Mutating a nanobody against a single-stranded DNA-binding protein

The target is the single-stranded DNA-binding protein from Oscillospiraceae, possibly just one domain of it: MLNVVALMGRMVKDPDLRTTQSGISVTSFTLAVDRSYVKQGEERQCDFIDVVCWRGQADFVCKYFSKGQLIAVQGSIQTRTYTDRDGNKRKAVEIVADQVHFAEPKRDTSNKNTYGTAPYKPDIEADESDFSEVTSDDLPF

The starting nanobody, numbered sequentially along the chain, is: EVQLVESGGGLVQTGDSLRLSCAASGSSIEDYRVAWFRQAPGKQRELVARVDLLDETDYADFAKVRFTISRDTAKQTVYLQMSSLRPEDTAVYYCAVRDAIIVYWGQGTQVTVSS

Co-folded model of the target and the binder:
Amino acid sequence: MLNVVALMGRMVKDPDLRTTQSGISVTSFTLAVDRSYVKQGEERQCDFIDVVCWRGQADFVCKYFSKGQLIAVQGSIQTRTYTDRDGNKRKAVEIVADQVHFAEPKRDTSNKNTYGTAPYKPDIEADESDFSEVTSDDLPF
Amino acid sequence: EVQLVESGGGLVQTGDSLRLSCAASGSSIEDYRVAWFRQAPGKQRELVARVDLLDETDYADFAKVRFTISRDTAKQTVYLQMSSLRPEDTAVYYCAVRDAIIVYWGQGTQVTVSS
Repeated sequence: MLNVVALMGRMVKDPDLRTTQSGISVTSFTLAVDRSYVKQGEERQCDFIDVVCWRGQADFVCKYFSKGQLIAVQGSIQTRTYTDRDGNKRKAVEIVADQVHFAEPKRDTSNKNTYGTAPYKPDIEADESDFSEVTSDDLPF
Repeated sequence: EVQLVESGGGLVQTGDSLRLSCAASGSSIEDYRVAWFRQAPGKQRELVARVDLLDETDYADFAKVRFTISRDTAKQTVYLQMSSLRPEDTAVYYCAVRDAIIVYWGQGTQVTVSS
């Protein structure tokens, strides 16, 4: 089924790289995405969107991106359920990245980073235990 | 990696006030969603209060009137001000912060309210 998201936003904090017990790289981070239109006299509006990157994408993000840096993400929306403070079932909405890209203009660094996003190599295939380790329903707030 | 240490718990009497502190190190707390939870003996851990990335606060029904969550970014500390304490508030109180889908927990501080 069609499920495609494209986002560009700034990293809320430095991403932390984690490795599952089976050796799969993973990172998650929050993007601050400004709204395209702001009426005169109103405060800027910003959406905070959680993104998960796996394998080579996780390694790439943690190596090249830091707090405040603009990043572009192409991926899909995934949801999972959890129980909120009142006992009601709720959904967490997350973006699972397929590709990430530099979105900042380069000043005095190599252009190779712009061309280098395409040839990332596949990592060890994640299984259901790796996915459960990260996406459990214990996201209580 | 952020590390959290709660303090300020103890034994108090019904009607007393108490302020819990959660000292954060290793990262800036303004970059996280933050919350306080509590767990009474034999019960499930439950949310007490939270602050989102927009600095908007939210409280469990039992806490709305009596408890206040706040944070001091200069001190890298999260607070839970509790007033009009009752025996049913007896629990281990936990500080938590969330980085996207990852949750970091403190070790907890015991609050005991005697009649």

All structures and binding changes here come from computer modelling, not from measurement.

Round 1 makes V34→M in the binder's CDR1 and D99→E in CDR3. Carrying both, the binder is predicted to interact with the target far more weakly than the baseline, which is the starting design. V34 only grazes target F141, while D99 forms a salt bridge with target K13 and sits near the like charge of target D16. The variant has no reliable placement, so its contacts cannot be read.

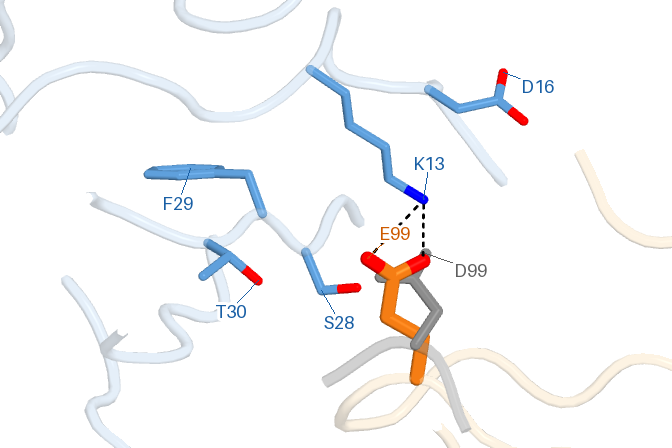
D99→E near target K13, D16 and S28, with the old side chain gray, the new one orange and target residues blue. Each close-up shows one of several predicted models, with close polar atoms joined by dashes; the description keeps to bonds found in a majority of the models.

Round 2 makes D99→E alone. Its predicted effect on binding, judged against the baseline, is a large reduction, again with no trustworthy pose. Glutamate keeps the charge but is one methylene longer, which may misplace it between target K13 and D16 in this background. This mutation is enough to produce a loss like that of round 1.

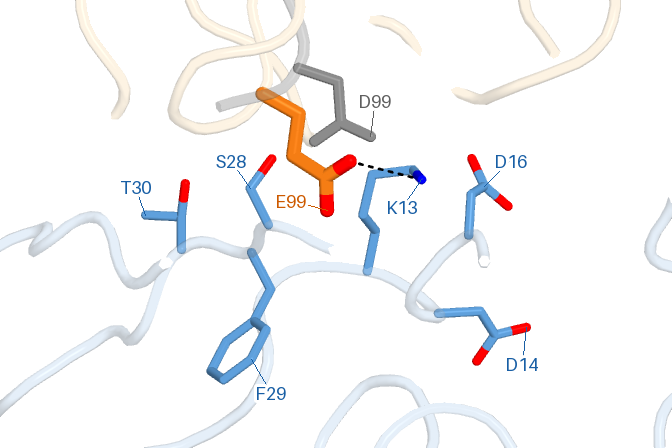
D99→E with target K13, D14, D16 and S28.

Round 3 pairs L53→D in CDR2 with D99→Y. This variant is predicted to bind much worse than the baseline. L53 lies against target F48, an aromatic surface ill suited to a carboxylate, and tyrosine at 99 gives up the charge that pairs with target K13. Either could be responsible, and the model settles on no clear arrangement.

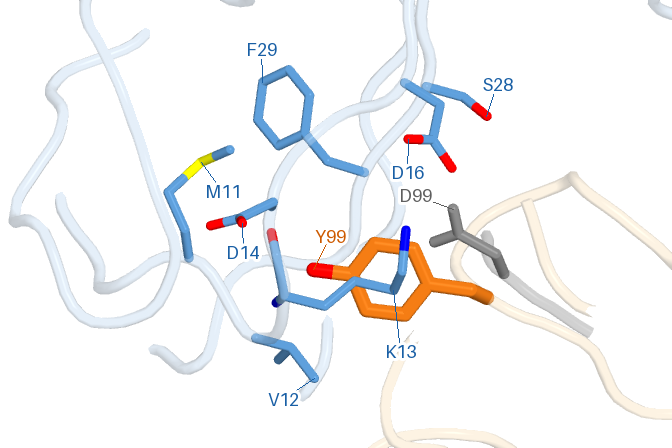
D99→Y overlaid on the earlier pose, near target K13, D14 and D16.

Round 4 combines D31→I in CDR1 with L53→W. The predicted affinity comes out far behind the baseline. D31 touches target K13 and forms a salt bridge with target K67, which isoleucine cannot do. Tryptophan could in principle stack on target F48, but may be too bulky here. Without a dependable pose, both explanations remain guesses.

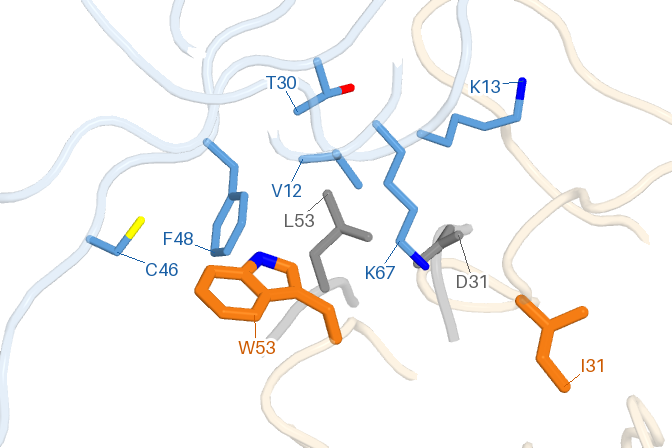
L53→W and D31→I overlaid on the earlier pose, with target K13, F48 and K67.

Round 5 tries V34→I with R98→H in CDR3. The binder bearing them falls far short of the baseline in the prediction and cannot be placed with confidence. R98 forms a salt bridge with target D50 and rests against target L139 and F141. Histidine is shorter and mostly uncharged, making it the likelier suspect, although V34→I is not tested separately.

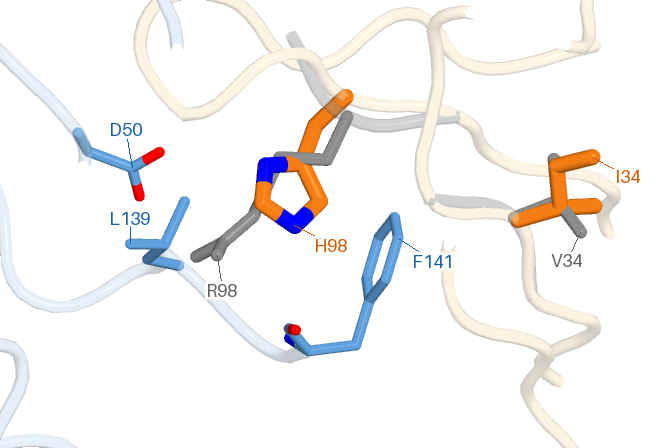
R98→H and V34→I overlaid on the earlier pose, beside target D50, L139 and F141.

Round 6 brings Y59→F in CDR2, plus I101→N and Y104→F in CDR3. With these, the modelled interaction roughly matches the baseline. Position 59 has no lasting target contact either way, and 104 goes from brushing target D16 to brushing R18. I101 lies against target S28 and V52, whereas asparagine hydrogen bonds to that serine, perhaps an even trade. Nothing is carried forward.

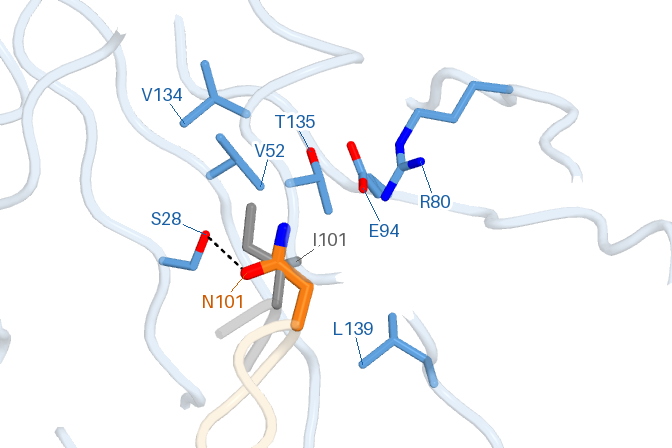
I101→N with target S28, V52 and E94.

Round 7 combines V34→M, D99→E and I102→F. The predicted effect on binding is an improvement, and all three enter the baseline. M34 still only skims target F141, and E99 keeps the aspartate's contacts. But where I102 touches only target R18, phenylalanine spreads across R18, T27, S28 and V134, and the binder's I101 gains a backbone hydrogen bond to target S28.

This variant differs from round 1 only by I102→F, so the phenylalanine earns credit for the turnaround. Its broad ring probably anchors CDR3 on the target's strands well enough to accommodate E99.

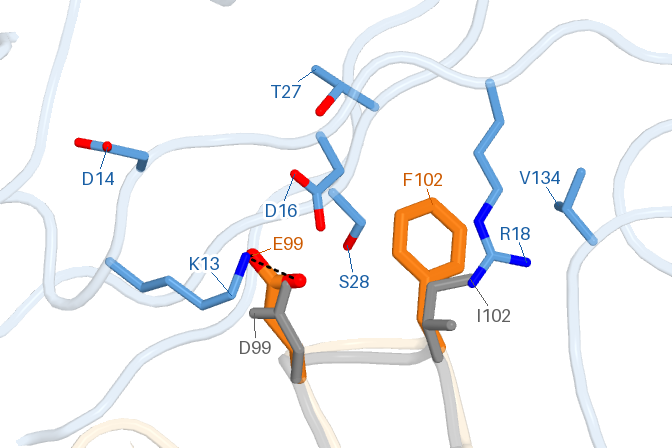
D99→E and I102→F with target K13, D16, R18, T27, S28 and V134.

Round 8 makes L53→D, V97→I and R98→V. The variant is expected to bind far worse than the baseline, and no convincing pose emerges. V97, in CDR3, has no persistent target contact. Valine at 98, however, can supply neither the salt bridge to target D50 nor the side-chain hydrogen bond to the F141 backbone, and aspartate at 53 again replaces a hydrophobic partner for target F48. The blame cannot be divided.

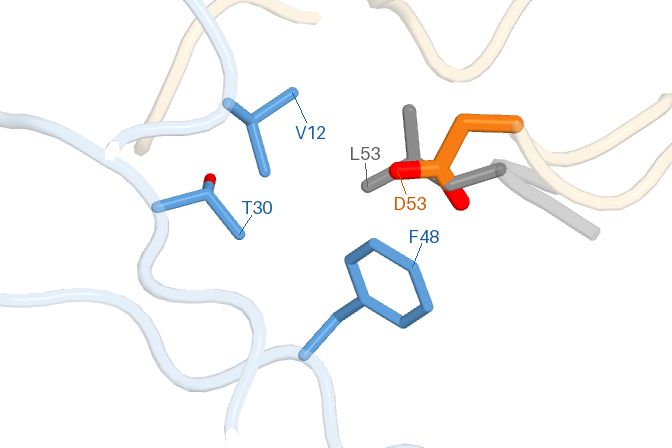
L53→D overlaid on the earlier pose, near target V12, T30 and F48.

Round 9 pairs Y32→D in CDR1 with L54→P in CDR2. The computed affinity comes out ahead, making this the new baseline. Y32 simply leans on target K13, while aspartate adds a salt bridge. Proline keeps the contact with target F48, reaches P119 and may stiffen the loop.

The pose shifts too. Binder S27 gains a hydrogen bond to target K13 and binder D31 meets target V12. Meanwhile F37 leaves target P140, A100 leaves target D50, and R98 loses its bond to the target's F141 backbone. Neither mutation can claim the gain alone.

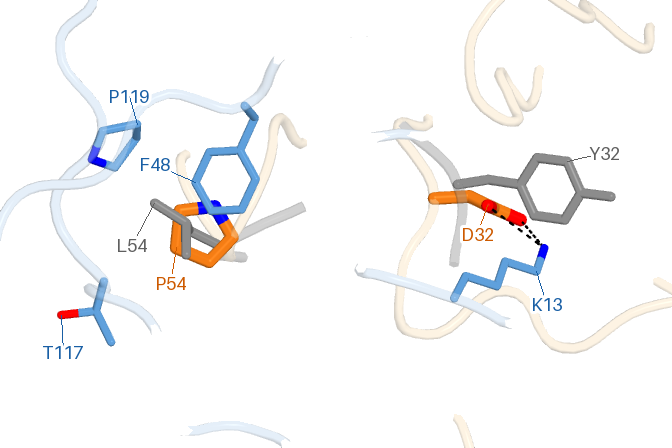
L54→P and Y32→D with target K13, F48 and P119, the old binder overlaid on the new pose.

Round 10 tests V97→F. The binder bearing it is predicted to underperform the baseline. Valine makes no regular target contact, and the ring only brushes target K13 and F131. Binder A100 regains target D50, but D31 slips off target K13. The added bulk may disturb the neighbouring loops while gaining little surface of its own.

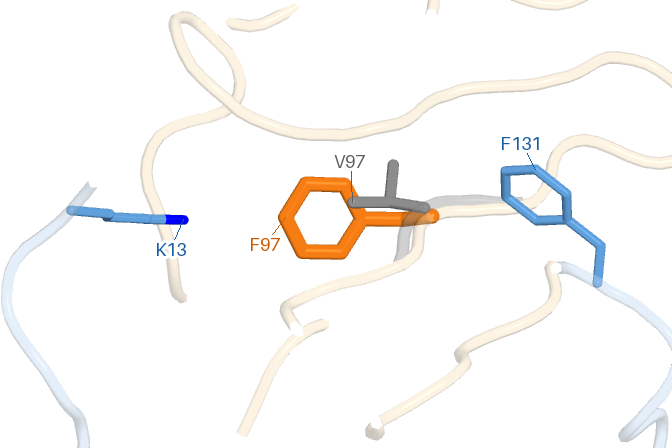
V97→F beside target K13 and F131.

Round 11 makes D32→T and, in CDR3, V103→D. Carrying these, the binder forms a much weaker predicted interaction than the baseline. Threonine reduces the salt bridge with target K13 to a hydrogen bond. Position 103 moves from target F131 and S132 to L139, putting a charge against a leucine in an already acidic tail. The pose shifts and binder R98 loses its bridge to target D50. A new backbone hydrogen bond from binder E1 to target D16 evidently does not compensate.

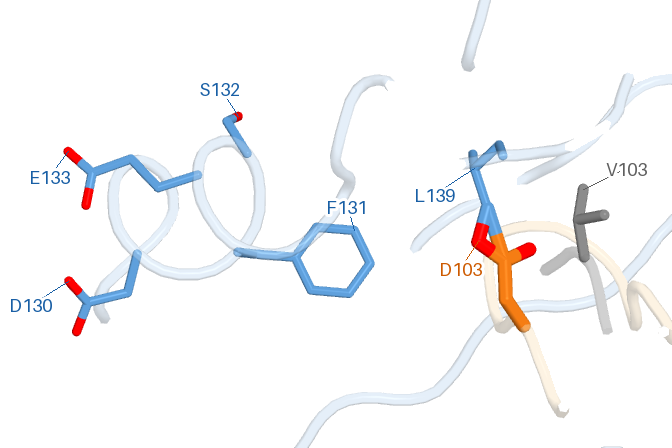
V103→D with target D130, F131, S132 and L139.

Round 12 combines R50→Y in CDR2 with V97→P. The modelled effect on binding is a large reduction from the baseline, with the binder's position left uncertain. Tyrosine cannot reproduce the salt bridge between binder R50 and target D130. V97 has no stable target contact, but proline could distort the strand leading into the CDR3 loop.

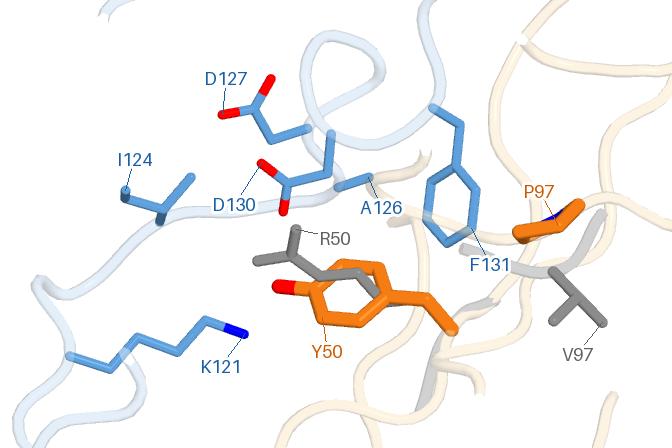
R50→Y and V97→P overlaid on the earlier pose, near target D127, D130 and F131.

Round 13 tests R98→K. This variant is predicted to bind better and becomes the baseline. Arginine bridges target D50 and D130 and lies against F131. Lysine keeps the D50 bridge, releases the other two and touches target L139. As the pose shifts, the framework joins in: binder Q44 hydrogen bonds to target N88, and binder R45 pairs with target D86. Unlike histidine or valine, lysine retains a long, positive side chain, and the gain plausibly comes from the rearrangement it allows.

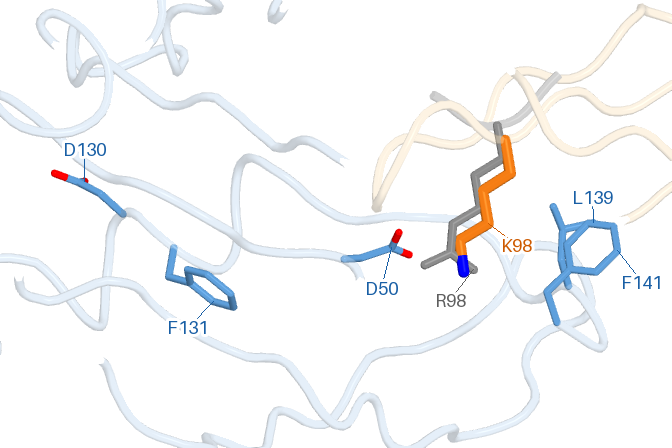
R98→K with target D50, D130, F131 and L139.

Round 14 makes the reversions P54→L and F102→I. The predicted affinity lands far behind the baseline. Leucine keeps target F48 and adds K121 and P122. Isoleucine keeps target R18 but exchanges T27, S28 and V134 for S136 and L139. In the shifted pose, binder I101 loses its backbone bond to target S28, and the hydrogen bonds from binder R33 to the target's F48 backbone and from Q44 to target N88 also go. This fits round 7, though both reversions may contribute.

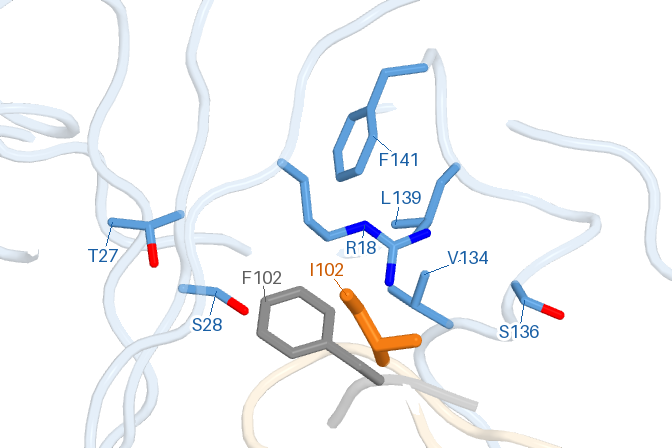
F102→I with target R18, T27, S28, V134 and L139.

Round 15 brings S28→R in the binder's CDR1, L53→I and F102→L. The binder bearing these performs far below the baseline in the model. Positions 28 and 53 keep their contacts, a backbone hydrogen bond to target K13 and packing against target T30 and F48 respectively. Leucine at 102 keeps target S28 and picks up F141, but loses R18, T27 and V134. The pose moves, separating binder R45 from target D86 and W105 from target R85. The missing ring is the likeliest cause, though it is not isolated.

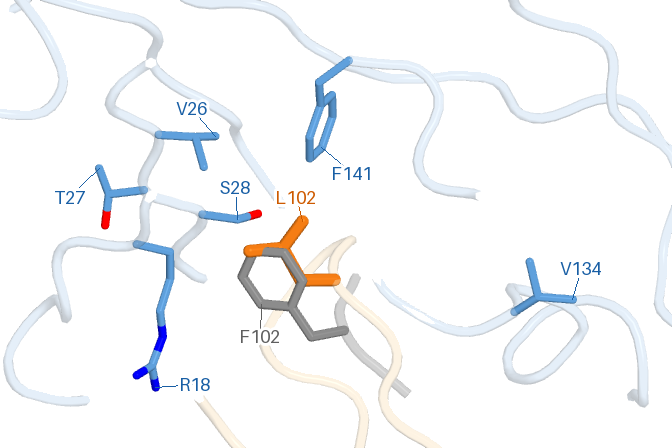
F102→L with target R18, T27, S28, V134 and F141.

Round 16 changes CDR3 with A100→V, V103→I and Y104→N. Together they give a far weaker predicted interaction than the baseline. Valine at 100 keeps target S28 and F29 and adds D50, while 103 moves from target D137 and L139 to D138 and F141. Asparagine loses the tyrosine's hydrogen bond to target R18. Binder R33, Q44 and R45 also lose their polar links to target F48, N88 and D86, suggesting that small changes in this loop spread across the interface.

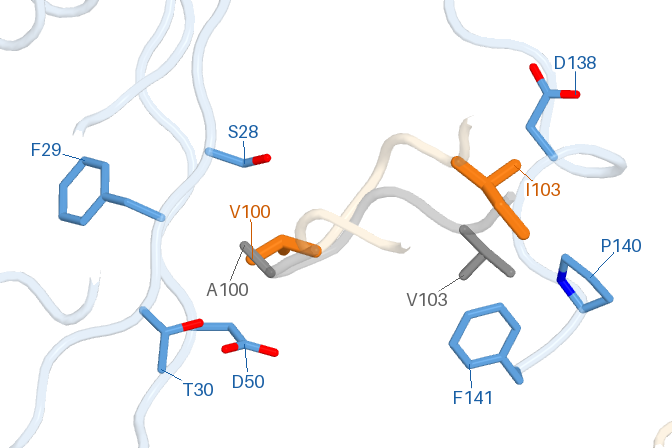
A100→V and V103→I with target S28, F29, D50, D138 and F141.

Round 17 pairs S28→N with P54→L. The expected effect on binding is a reduction from the baseline. Asparagine keeps the backbone bond to target K13, and leucine adds target K121 to F48, so the local contacts do not explain the loss. The pose shifts, drawing binder A35, F37 and A96 onto target F131 while breaking the R33 bond to target F48 and the R45 bridge to target D86. The R33 bond also vanishes in round 14, hinting that proline helps hold this arrangement.

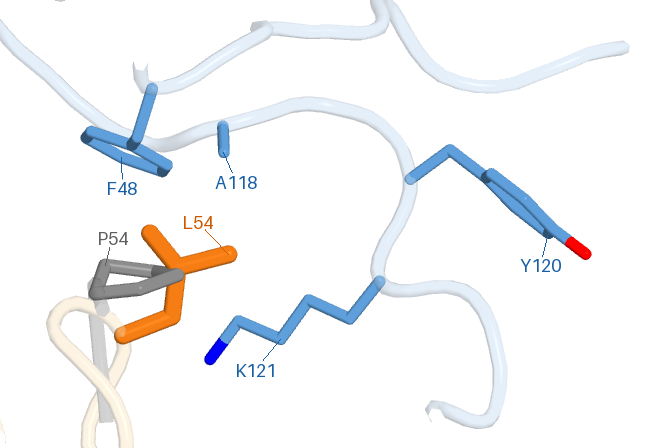
P54→L with target F48, Y120 and K121, the old binder overlaid on the new pose.

Round 18 makes R50→S, L53→T and V103→T. The variant is predicted to bind much worse than the baseline and has no dependable pose. Binder R50 now hydrogen bonds to the target's P140 backbone and lies against F141, probably beyond a serine's reach. The threonines make the contacts with target F48 and L139 more polar. Any of these could matter.

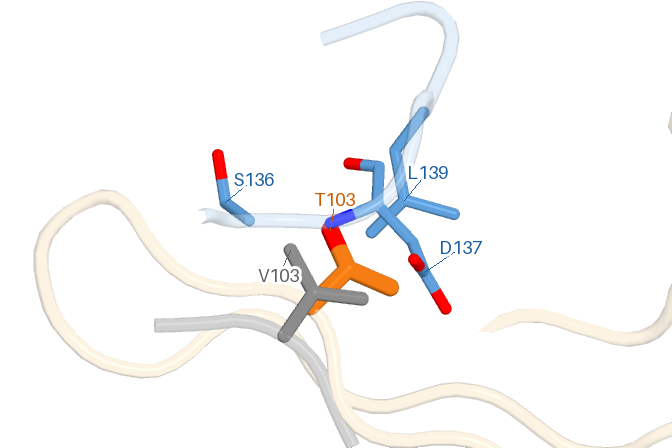
V103→T overlaid on the earlier pose, near target S136, D137 and L139.

The best design overall comes from round 13 and carries Y32→D, V34→M, L54→P, R98→K, D99→E and I102→F. Its interface is modelled with confidence, and it is predicted to bind far better than the start: EVQLVESGGGLVQTGDSLRLSCAASGSSIEDDRMAWFRQAPGKQRELVARVDLPDETDYADFAKVRFTISRDTAKQTVYLQMSSLRPEDTAVYYCAVKEAIFVYWGQGTQVTVSS

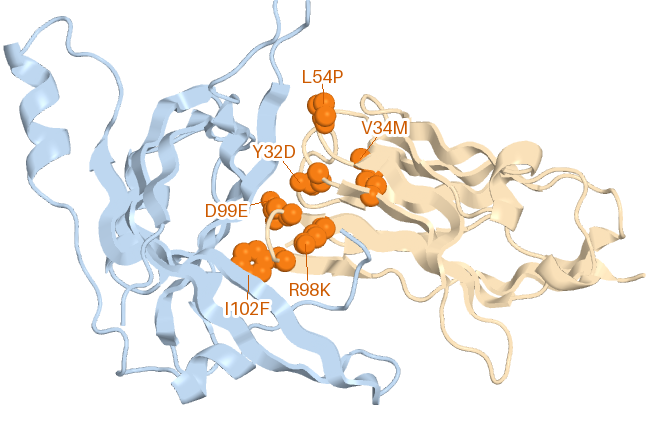
The final complex, with the target pale blue, the binder pale orange and side chains that differ from the start as orange spheres.

For this target, the predictions favor an aromatic ring at binder position 102, covering target R18, T27, S28 and V134, and a long positive side chain at 98, preferably lysine, facing target D50 alongside binder R33. These preferences have the most direct support. They also favor acidic residues at 31, 32 and 99 around target K13 and K67, although glutamate at 99 fares well only alongside F102.

Target F48 appears to suit leucine at 53 and proline at 54. The target's tail, from D137 to F141, is met by binder F37, R50, V103 and W105, while Q44 and R45 hold the target loop around D86 and N88. The predictions argue against an aromatic at 97 and, less firmly because these came in combinations, against aliphatic residues at 102, polar ones at 53 or 103, and removing the charge at 32, 50 or 98.